Reading a minibinder interface, mutation by mutation

The target, a lipocalin-like domain-containing protein from Bradyrhizobium: MNRRTILILGLLSAALATAPSQVGLTQSNLLVGRWKLNLEKSKFTPGPPPKSQTLNFEGVGQDFKNTAETIDAQGQATKIVFMHIYDGKPHPTTGNPLFDATTYTRVDDHHVKWVRSKADKPVQTGTNEISADGKTFTVSTEGIGPNGQPISSVAVYEKQ

The starting binder, a 63-residue minibinder: MSIEGEIEVDQDSPAAKKQMKKIDKFLKKKGVKGSKKEFKKLIDELLVYVVLVRLENAGAAFA

Modelled complex:
């Protein structure tokens, strides 16, 4: 029998519970669905890149729940879940010790800007783009990694 | 309202077992002491931290 132990790091609040989804099929809802990382189109610096990753976005009211399933370069499987709140305001974030707040600002139906902060100081910034046809999702990241080294990535996902 | 993050790490994988052995050796070398429960809890927390560091060093896109 496979023994699977799940370790959850972070403090949970009730924020994710039971909110009904009112999200329909609009330009702002192009994000909803499953996305697979296309390593050939992506660039990760310093890397190494993950071996595979999928994202699943679900509408939660006017917000989104992202579930990222990753096999890292060492073969370690992880599942990370967190909320995207696109109101342009910083929100305290738990569950990842590398930052404590996130800010997502919707620029238009196909573009979001974001900032990850620690102790009110930006540590990473980026942009998310959904292509005009809604089939490509590109996340661009610049900033500082956990060890204080610069990181830069362009992650390209294809709609499944 | 706060944003909650959750991470699940598969501790039964060969990659996880290898990493936990490295952490165990490191803690013993540093002279870290505790009960069996405390030591296991510390290894589990450090495993999550190491995995997060690896993902973030890759510039992991959790957009």
């Amino acid at each position: 029998m496979n023994r699977r132990t799940i370790l959850i790091l972070g403090l949970l609040s009730a924020a994710l519970a039971t909110a009904p989804s009112q999200v329909g099929l609009t330009q702002s809802n192009l994000l909803v669905g499953r996305w697979k990382l296309n390593l050939e189109k992506s660039k990760f610096t310093p890397g190494p890149p993950p071996k595979s990753q999928t994202l699943n976005f679900e509408g939660v009211g006017q917000d989104f729940k992202n579930t990222a399933e990753t096999i890292d370069a060492q073969g370690q499987a992880t599942k990370i879940v967190f909320m995207h709140i696109y109101d342009g305001k910083p929100h305290p974030t738990t569950g990842n010790p590398l930052f404590d707040a996130t800010t997502y600002t919707r620029v238009d139906d196909h573009h979001v800007k974001w900032v990850r902060s620690k102790a009110d100081k930006p540590v990473q910034t980026g942009t998310n783009e959904i292509s005009a046809d809604g089939k490509t999702f590109t996340v661009s990241t610049e900033g500082i990694g956990p060890n204080g080294q610069p990181i830069s990535s362009v992650a390209v996902y294809e709609k499944q | 309202m706060s944003i909650e993050g959750e991470i699940e790490v598969d501790q039964d994988s060969p990659a996880a077992k290898k990493q936990m052995k490295k952490i165990d050796k490191f803690l013993k070398k540093k002279g870290v002491k505790g009960s069996k429960k405390e030591f296991k809890k510390l290894i589990d927390e450090l495993l999550v931290y190491v995995v997060l560091v690896r993902l973030e060093n890759a510039g992991a896109a959790f957009a």

The binder lays a strand along the target's Ala77 to Val81, pairing backbone to backbone, while its second helix meets the target loops bearing Pro97 and Pro146. All structures and binding changes here come from a computer model, and none is measured. Mutations are always in the binder, and each variant is compared with the parent, the best design so far.

Problem. Binder Gln11 touches target Thr5, and binder Asn57 rests on target Pro146 and hydrogen-bonds to Gln149. What do Q11E and N57A do together?

Solution. The model finds binding about as likely as before, so the parent stays. Glu11 touches target Arg4 instead, and Ala57 keeps only Pro146. The bond to Gln149 seems dispensable, though the mutations could offset each other.

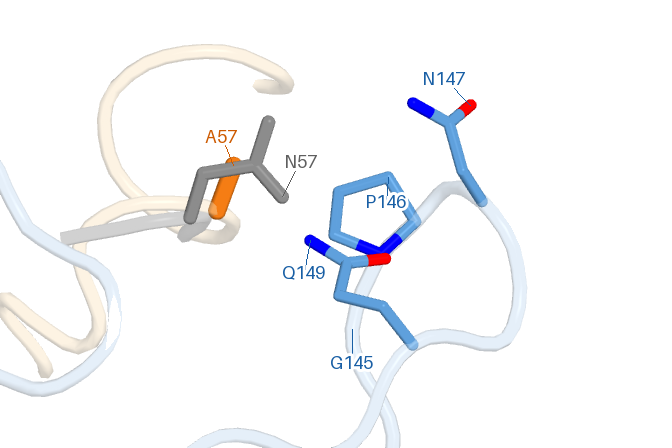
N57A near target Pro146 and Gln149, with the old side chain gray, the new one orange and target residues blue. In every panel, a dashed line is a polar contact in that particular model; the text counts only contacts that most of the models share.

Problem. Val53, in the binder's second helix, lies against target Pro146. What happens with V53F?

Solution. This variant is more likely to bind, by the model, and becomes the parent. Phe53 reaches target Pro97 as well as Pro146. Aromatic rings stack well on prolines, and spanning the two loops probably helps.

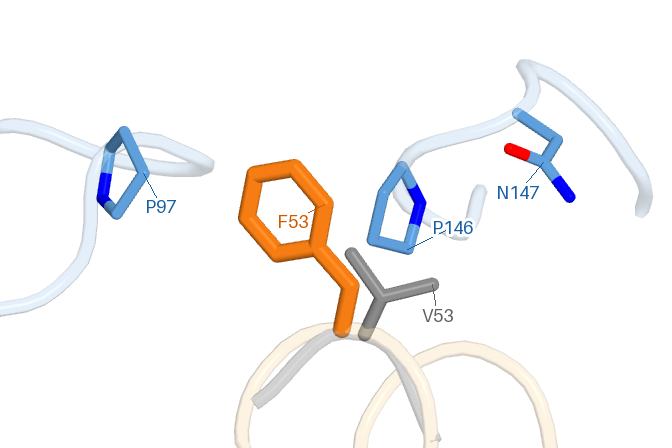
V53F with target Pro97, Pro146 and Asn147.

Problem. Ile7, on the binder's strand, sits against target Ile80. How does I7S fare?

Solution. By the model, it is far less likely to bind, and it is dropped. Ser7 makes no steady target contact, and binder residues 1 and 3 lose their hold on target His91. A small polar side chain probably cannot replace the hydrophobic packing that steadies the strand.

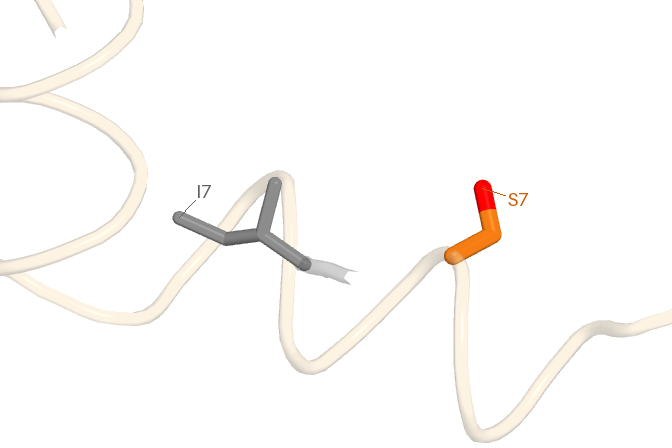
I7S, with the old binder laid onto the new pose and no target residue near enough to draw.

Problem. Binder Glu6 pairs with the backbone of target Val81, and the backbone of binder Ala63 hydrogen-bonds to target His84 and Tyr104. What comes of E6W with A63F?

Solution. The modelled chance of binding hardly moves, and neither is kept. Both backbones keep their bonds, while Trp6 adds target Ile6 and Lys79, and Phe63 adds Ile80, Phe82, Phe99 and Arg116. Contacts lost at binder residues 1 and 3 may cancel these gains.

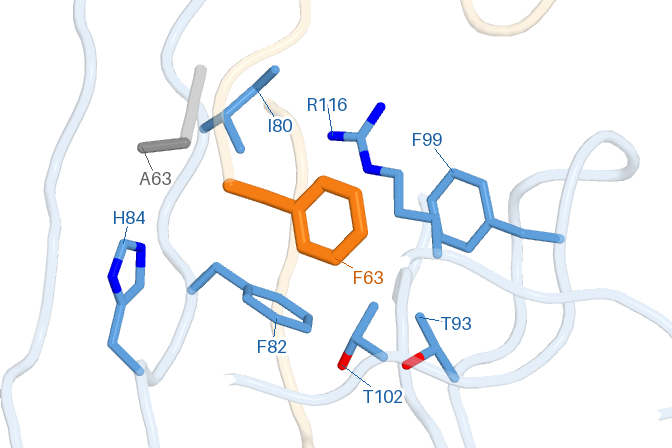
A63F among target Ile80, Phe82, Phe99 and Arg116.

Problem. Binder Met1 touches target Ile85 and bonds through its backbone to His91, while binder Ala60 meets target Phe44 and Pro50. What about M1Q with A60I?

Solution. The pair is more likely to bind, by the model, and both pass into the new parent. Gln1 keeps only the His91 bond, and Ile60 adds target Gln53 to its neighbors. The larger hydrophobic side chain may fill that spot better, but neither mutation is tested alone.

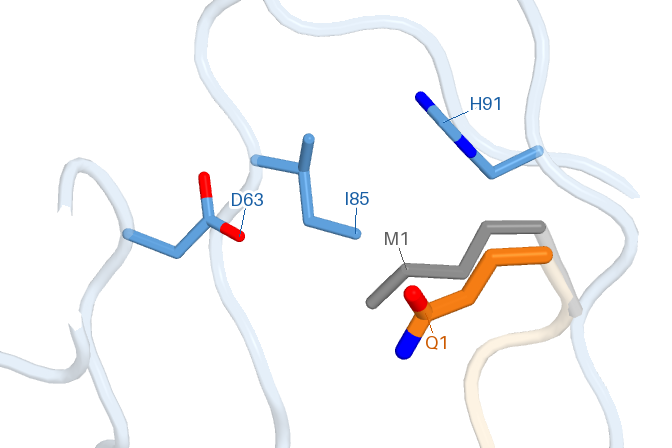
M1Q beside target Asp63, Ile85 and His91.

Problem. Ala15, in the binder's first helix, touches target Gly75 and Gln76. Does A15S change anything?

Solution. Binding is about equally likely, by the model, and Ala15 stays. Ser15 remains on Gln76 and hydrogen-bonds to the backbone of target Gln74. The new bond may merely replace one to water.

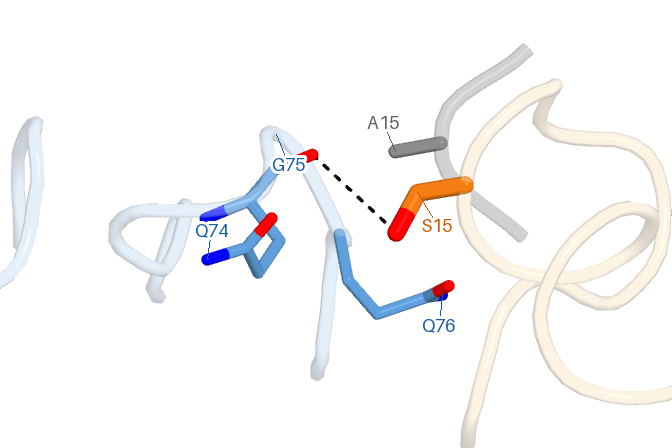
A15S with target Gln74, Gly75 and Gln76.

Problem. Binder Glu8 pairs with the backbone of target Lys79. What does the charge reversal E8R do?

Solution. The model sees no real difference, and the parent stands. Arg8 makes the same backbone pairing, which presumably matters more here than charge.

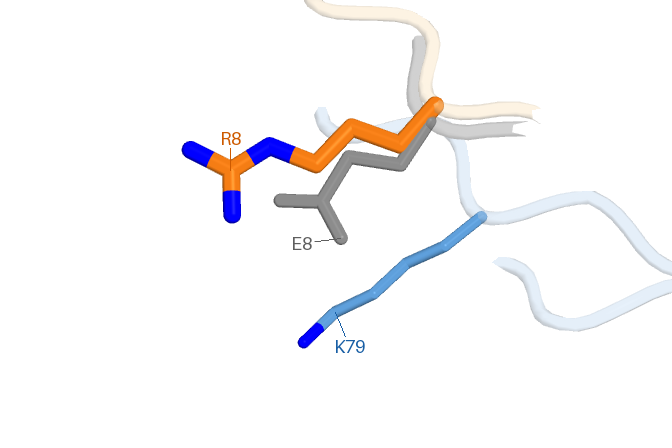
E8R beside target Lys79.

Problem. Return to binder Ile7, against target Ile80. How does I7Q fare?

Solution. It is less likely to bind, by the model, and is set aside. Gln7 still touches Ile80 and hydrogen-bonds to the backbones of target Ile6 and Gly95, but the pose shifts and binder Ile3 leaves target Phe82 and His91. Together with serine, this suggests the position needs hydrophobic character as well as size.

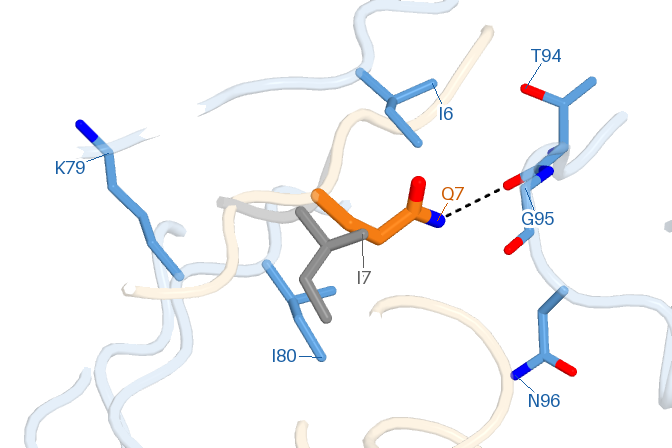
I7Q with target Ile6, Ile80 and Gly95.

Problem. Binder Phe62 nestles among target Ile80, Phe82, Gly95, Asn96 and Phe99. Binder Ala63 touches target Leu55, its backbone bonding to Asn66 and His84. What follows from F62L with A63P?

Solution. The model rates this variant less likely to bind, so the parent remains. Leu62 loses Ile80, Gly95 and Asn96 while packing against target Arg116, and Pro63 keeps the old contacts and adds Ala68. Losing the ring may be the cost, or proline may constrain the tail; the pair cannot tell us which.

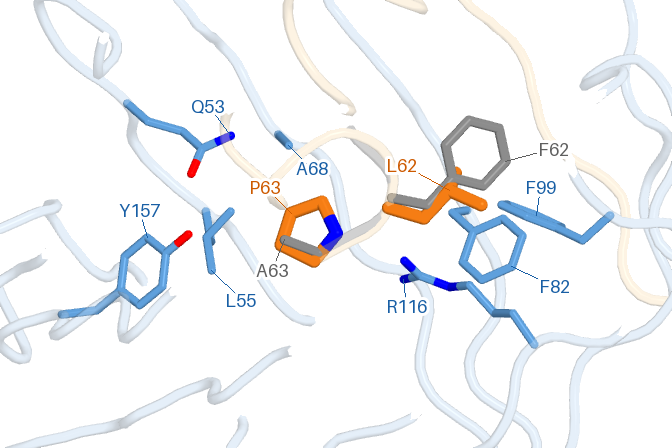
F62L and A63P with target Leu55, Ala68, Phe82, Phe99 and Arg116.

Problem. What if binder Ala63, with those contacts to target Leu55, Asn66 and His84, changes alone, as A63D?

Solution. The predicted likelihood of binding holds about level, and alanine stays. Asp63 gives up those contacts to touch target Phe82 and form a salt bridge with Arg116, apparently an even trade.

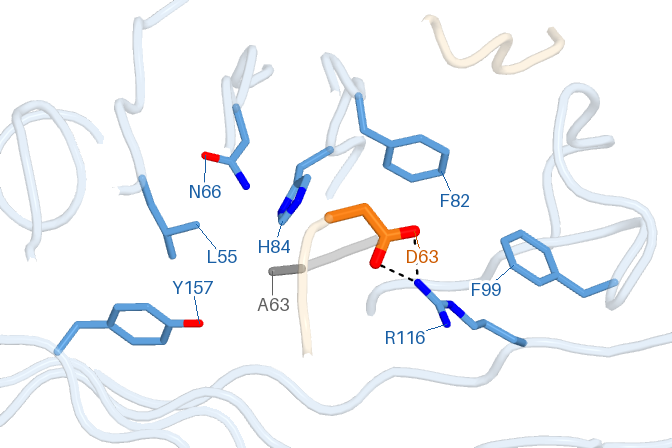
A63D with target Leu55, Phe82, His84 and Arg116.

Problem. Binder Ile3 lies against target Phe82, Ile85, His91 and Thr93, its backbone paired with Pro92 and Thr94. What does I3V do?

Solution. It leaves binding about as likely, by the model, and is not adopted. Val3 swaps His91 for target Met83 and keeps the rest, so a smaller branched hydrophobic residue seems sufficient.

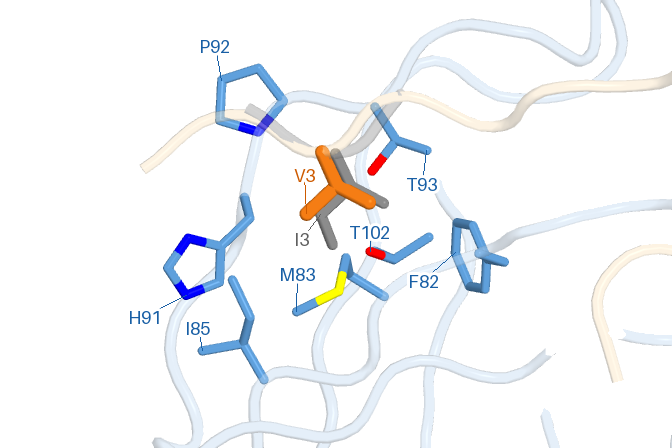
I3V among target Phe82, Met83, Ile85, His91 and Thr93.

Problem. Binder Asn57 now touches target Pro46 and Pro146 and shares a backbone bond with Gly47. How does N57E compare?

Solution. The model judges it about as likely to bind, and the parent is unchanged. Glu57 retains only Pro146. As the earlier alanine suggested, asparagine's particular contacts seem to count for little.

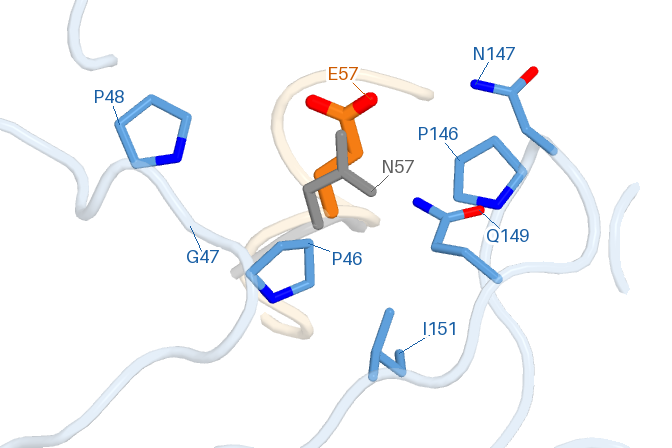
N57E with target Pro46, Gly47 and Pro146.

Problem. Binder Glu56 hydrogen-bonds to target Asn96 and Gln124 and leans on Leu98 and Pro146. What happens with E56S?

Solution. Modelled binding is neither more nor less likely to any real degree, and glutamate stays. Ser56 keeps Gln124 and Pro146, so the longer reach and the charge appear optional.

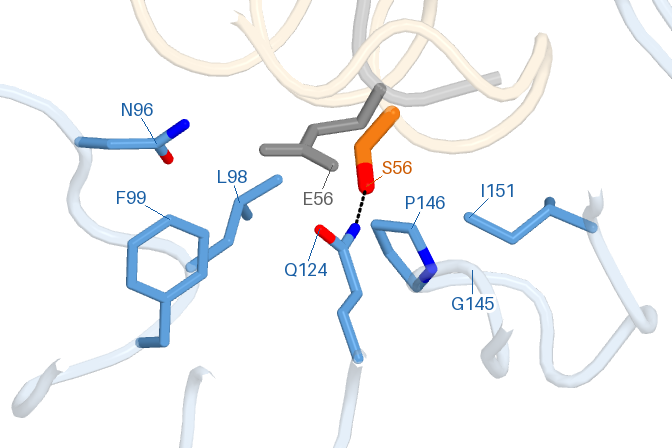
E56S with target Asn96, Leu98, Gln124 and Pro146.

Problem. Gly5, just before the binder's strand, meets the target only through a backbone bond with Thr94. What does G5W do?

Solution. This variant is far more likely to bind, by the model, and becomes the parent. Trp5 keeps that bond and settles among target Ile80, Phe82, Gly95, Asn96, Phe99 and Arg116. Its broad ring probably buries hydrophobic surface that glycine cannot reach, and the less flexible backbone may also help.

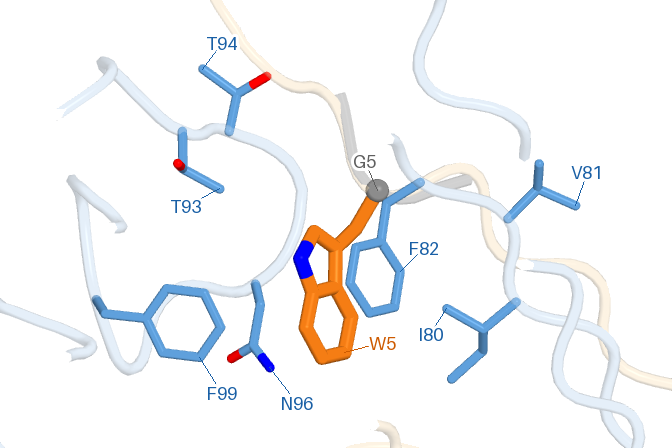
G5W with target Ile80, Phe82, Thr94, Asn96 and Phe99.

Problem. Binder Glu8 now touches target Thr5, Leu7 and Lys79, besides pairing with the Lys79 backbone. What about E8S?

Solution. By the model, the chance of binding is much the same, so Glu8 remains. Ser8 keeps only the backbone pairing, which, as with arginine, seems to be enough.

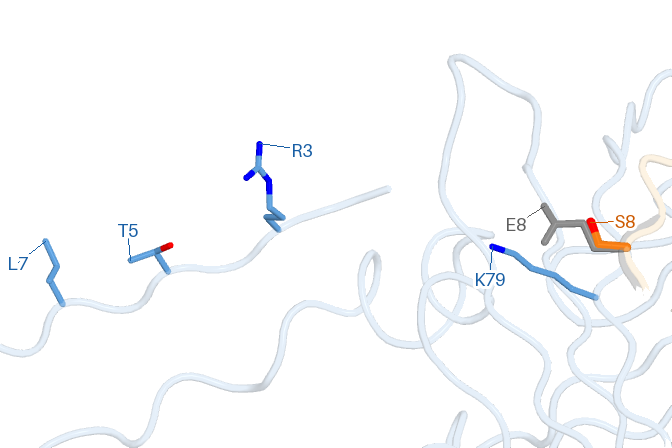
E8S with target Thr5, Leu7 and Lys79.

Problem. Val9, on the binder's strand, rests on target Gln76. How does V9T fare?

Solution. The model finds it about as likely to bind, and valine stays. Thr9 hydrogen-bonds to Gln76 and the backbone of target Ala77. These polar neighbors probably suit a hydroxyl about as well as a methyl.

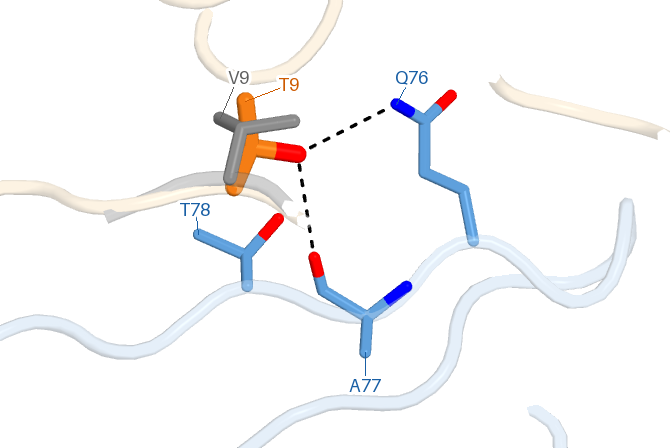
V9T with target Gln76, Ala77 and Thr78.

The best design carries M1Q, G5W, V53F and A60I. By the model, it is far more likely to bind than the start, and its predicted interface is confident.

Its sequence: QSIEWEIEVDQDSPAAKKQMKKIDKFLKKKGVKGSKKEFKKLIDELLVYVVLFRLENAGIAFA

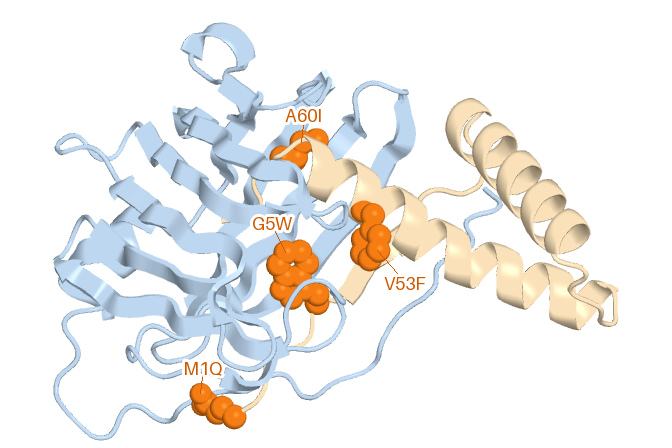
The whole final complex, with the target pale blue, the binder pale orange and side chains that differ from the start as orange spheres.

What does this target want? The predictions favor a binder strand paired with target Ala77 to Val81, supported by hydrophobic side chains: tryptophan at binder position 5 against target Ile80, Phe82 and Phe99, and isoleucine at binder position 7 against Ile80. They also favor an aromatic ring at binder position 53, spanning target Pro97 and Pro146. Isoleucine or valine serves at binder position 3, while support for Gln1, Ile60 and keeping Phe62 comes only from paired mutations.

Binder positions 8, 9, 15, 56 and 57 tolerate the substitutions tried, and position 63 accepts aspartate, but new hydrogen bonds or salt bridges there bring no predicted gain. The predictions argue against polar residues at binder position 7 and against combining Leu62 with Pro63.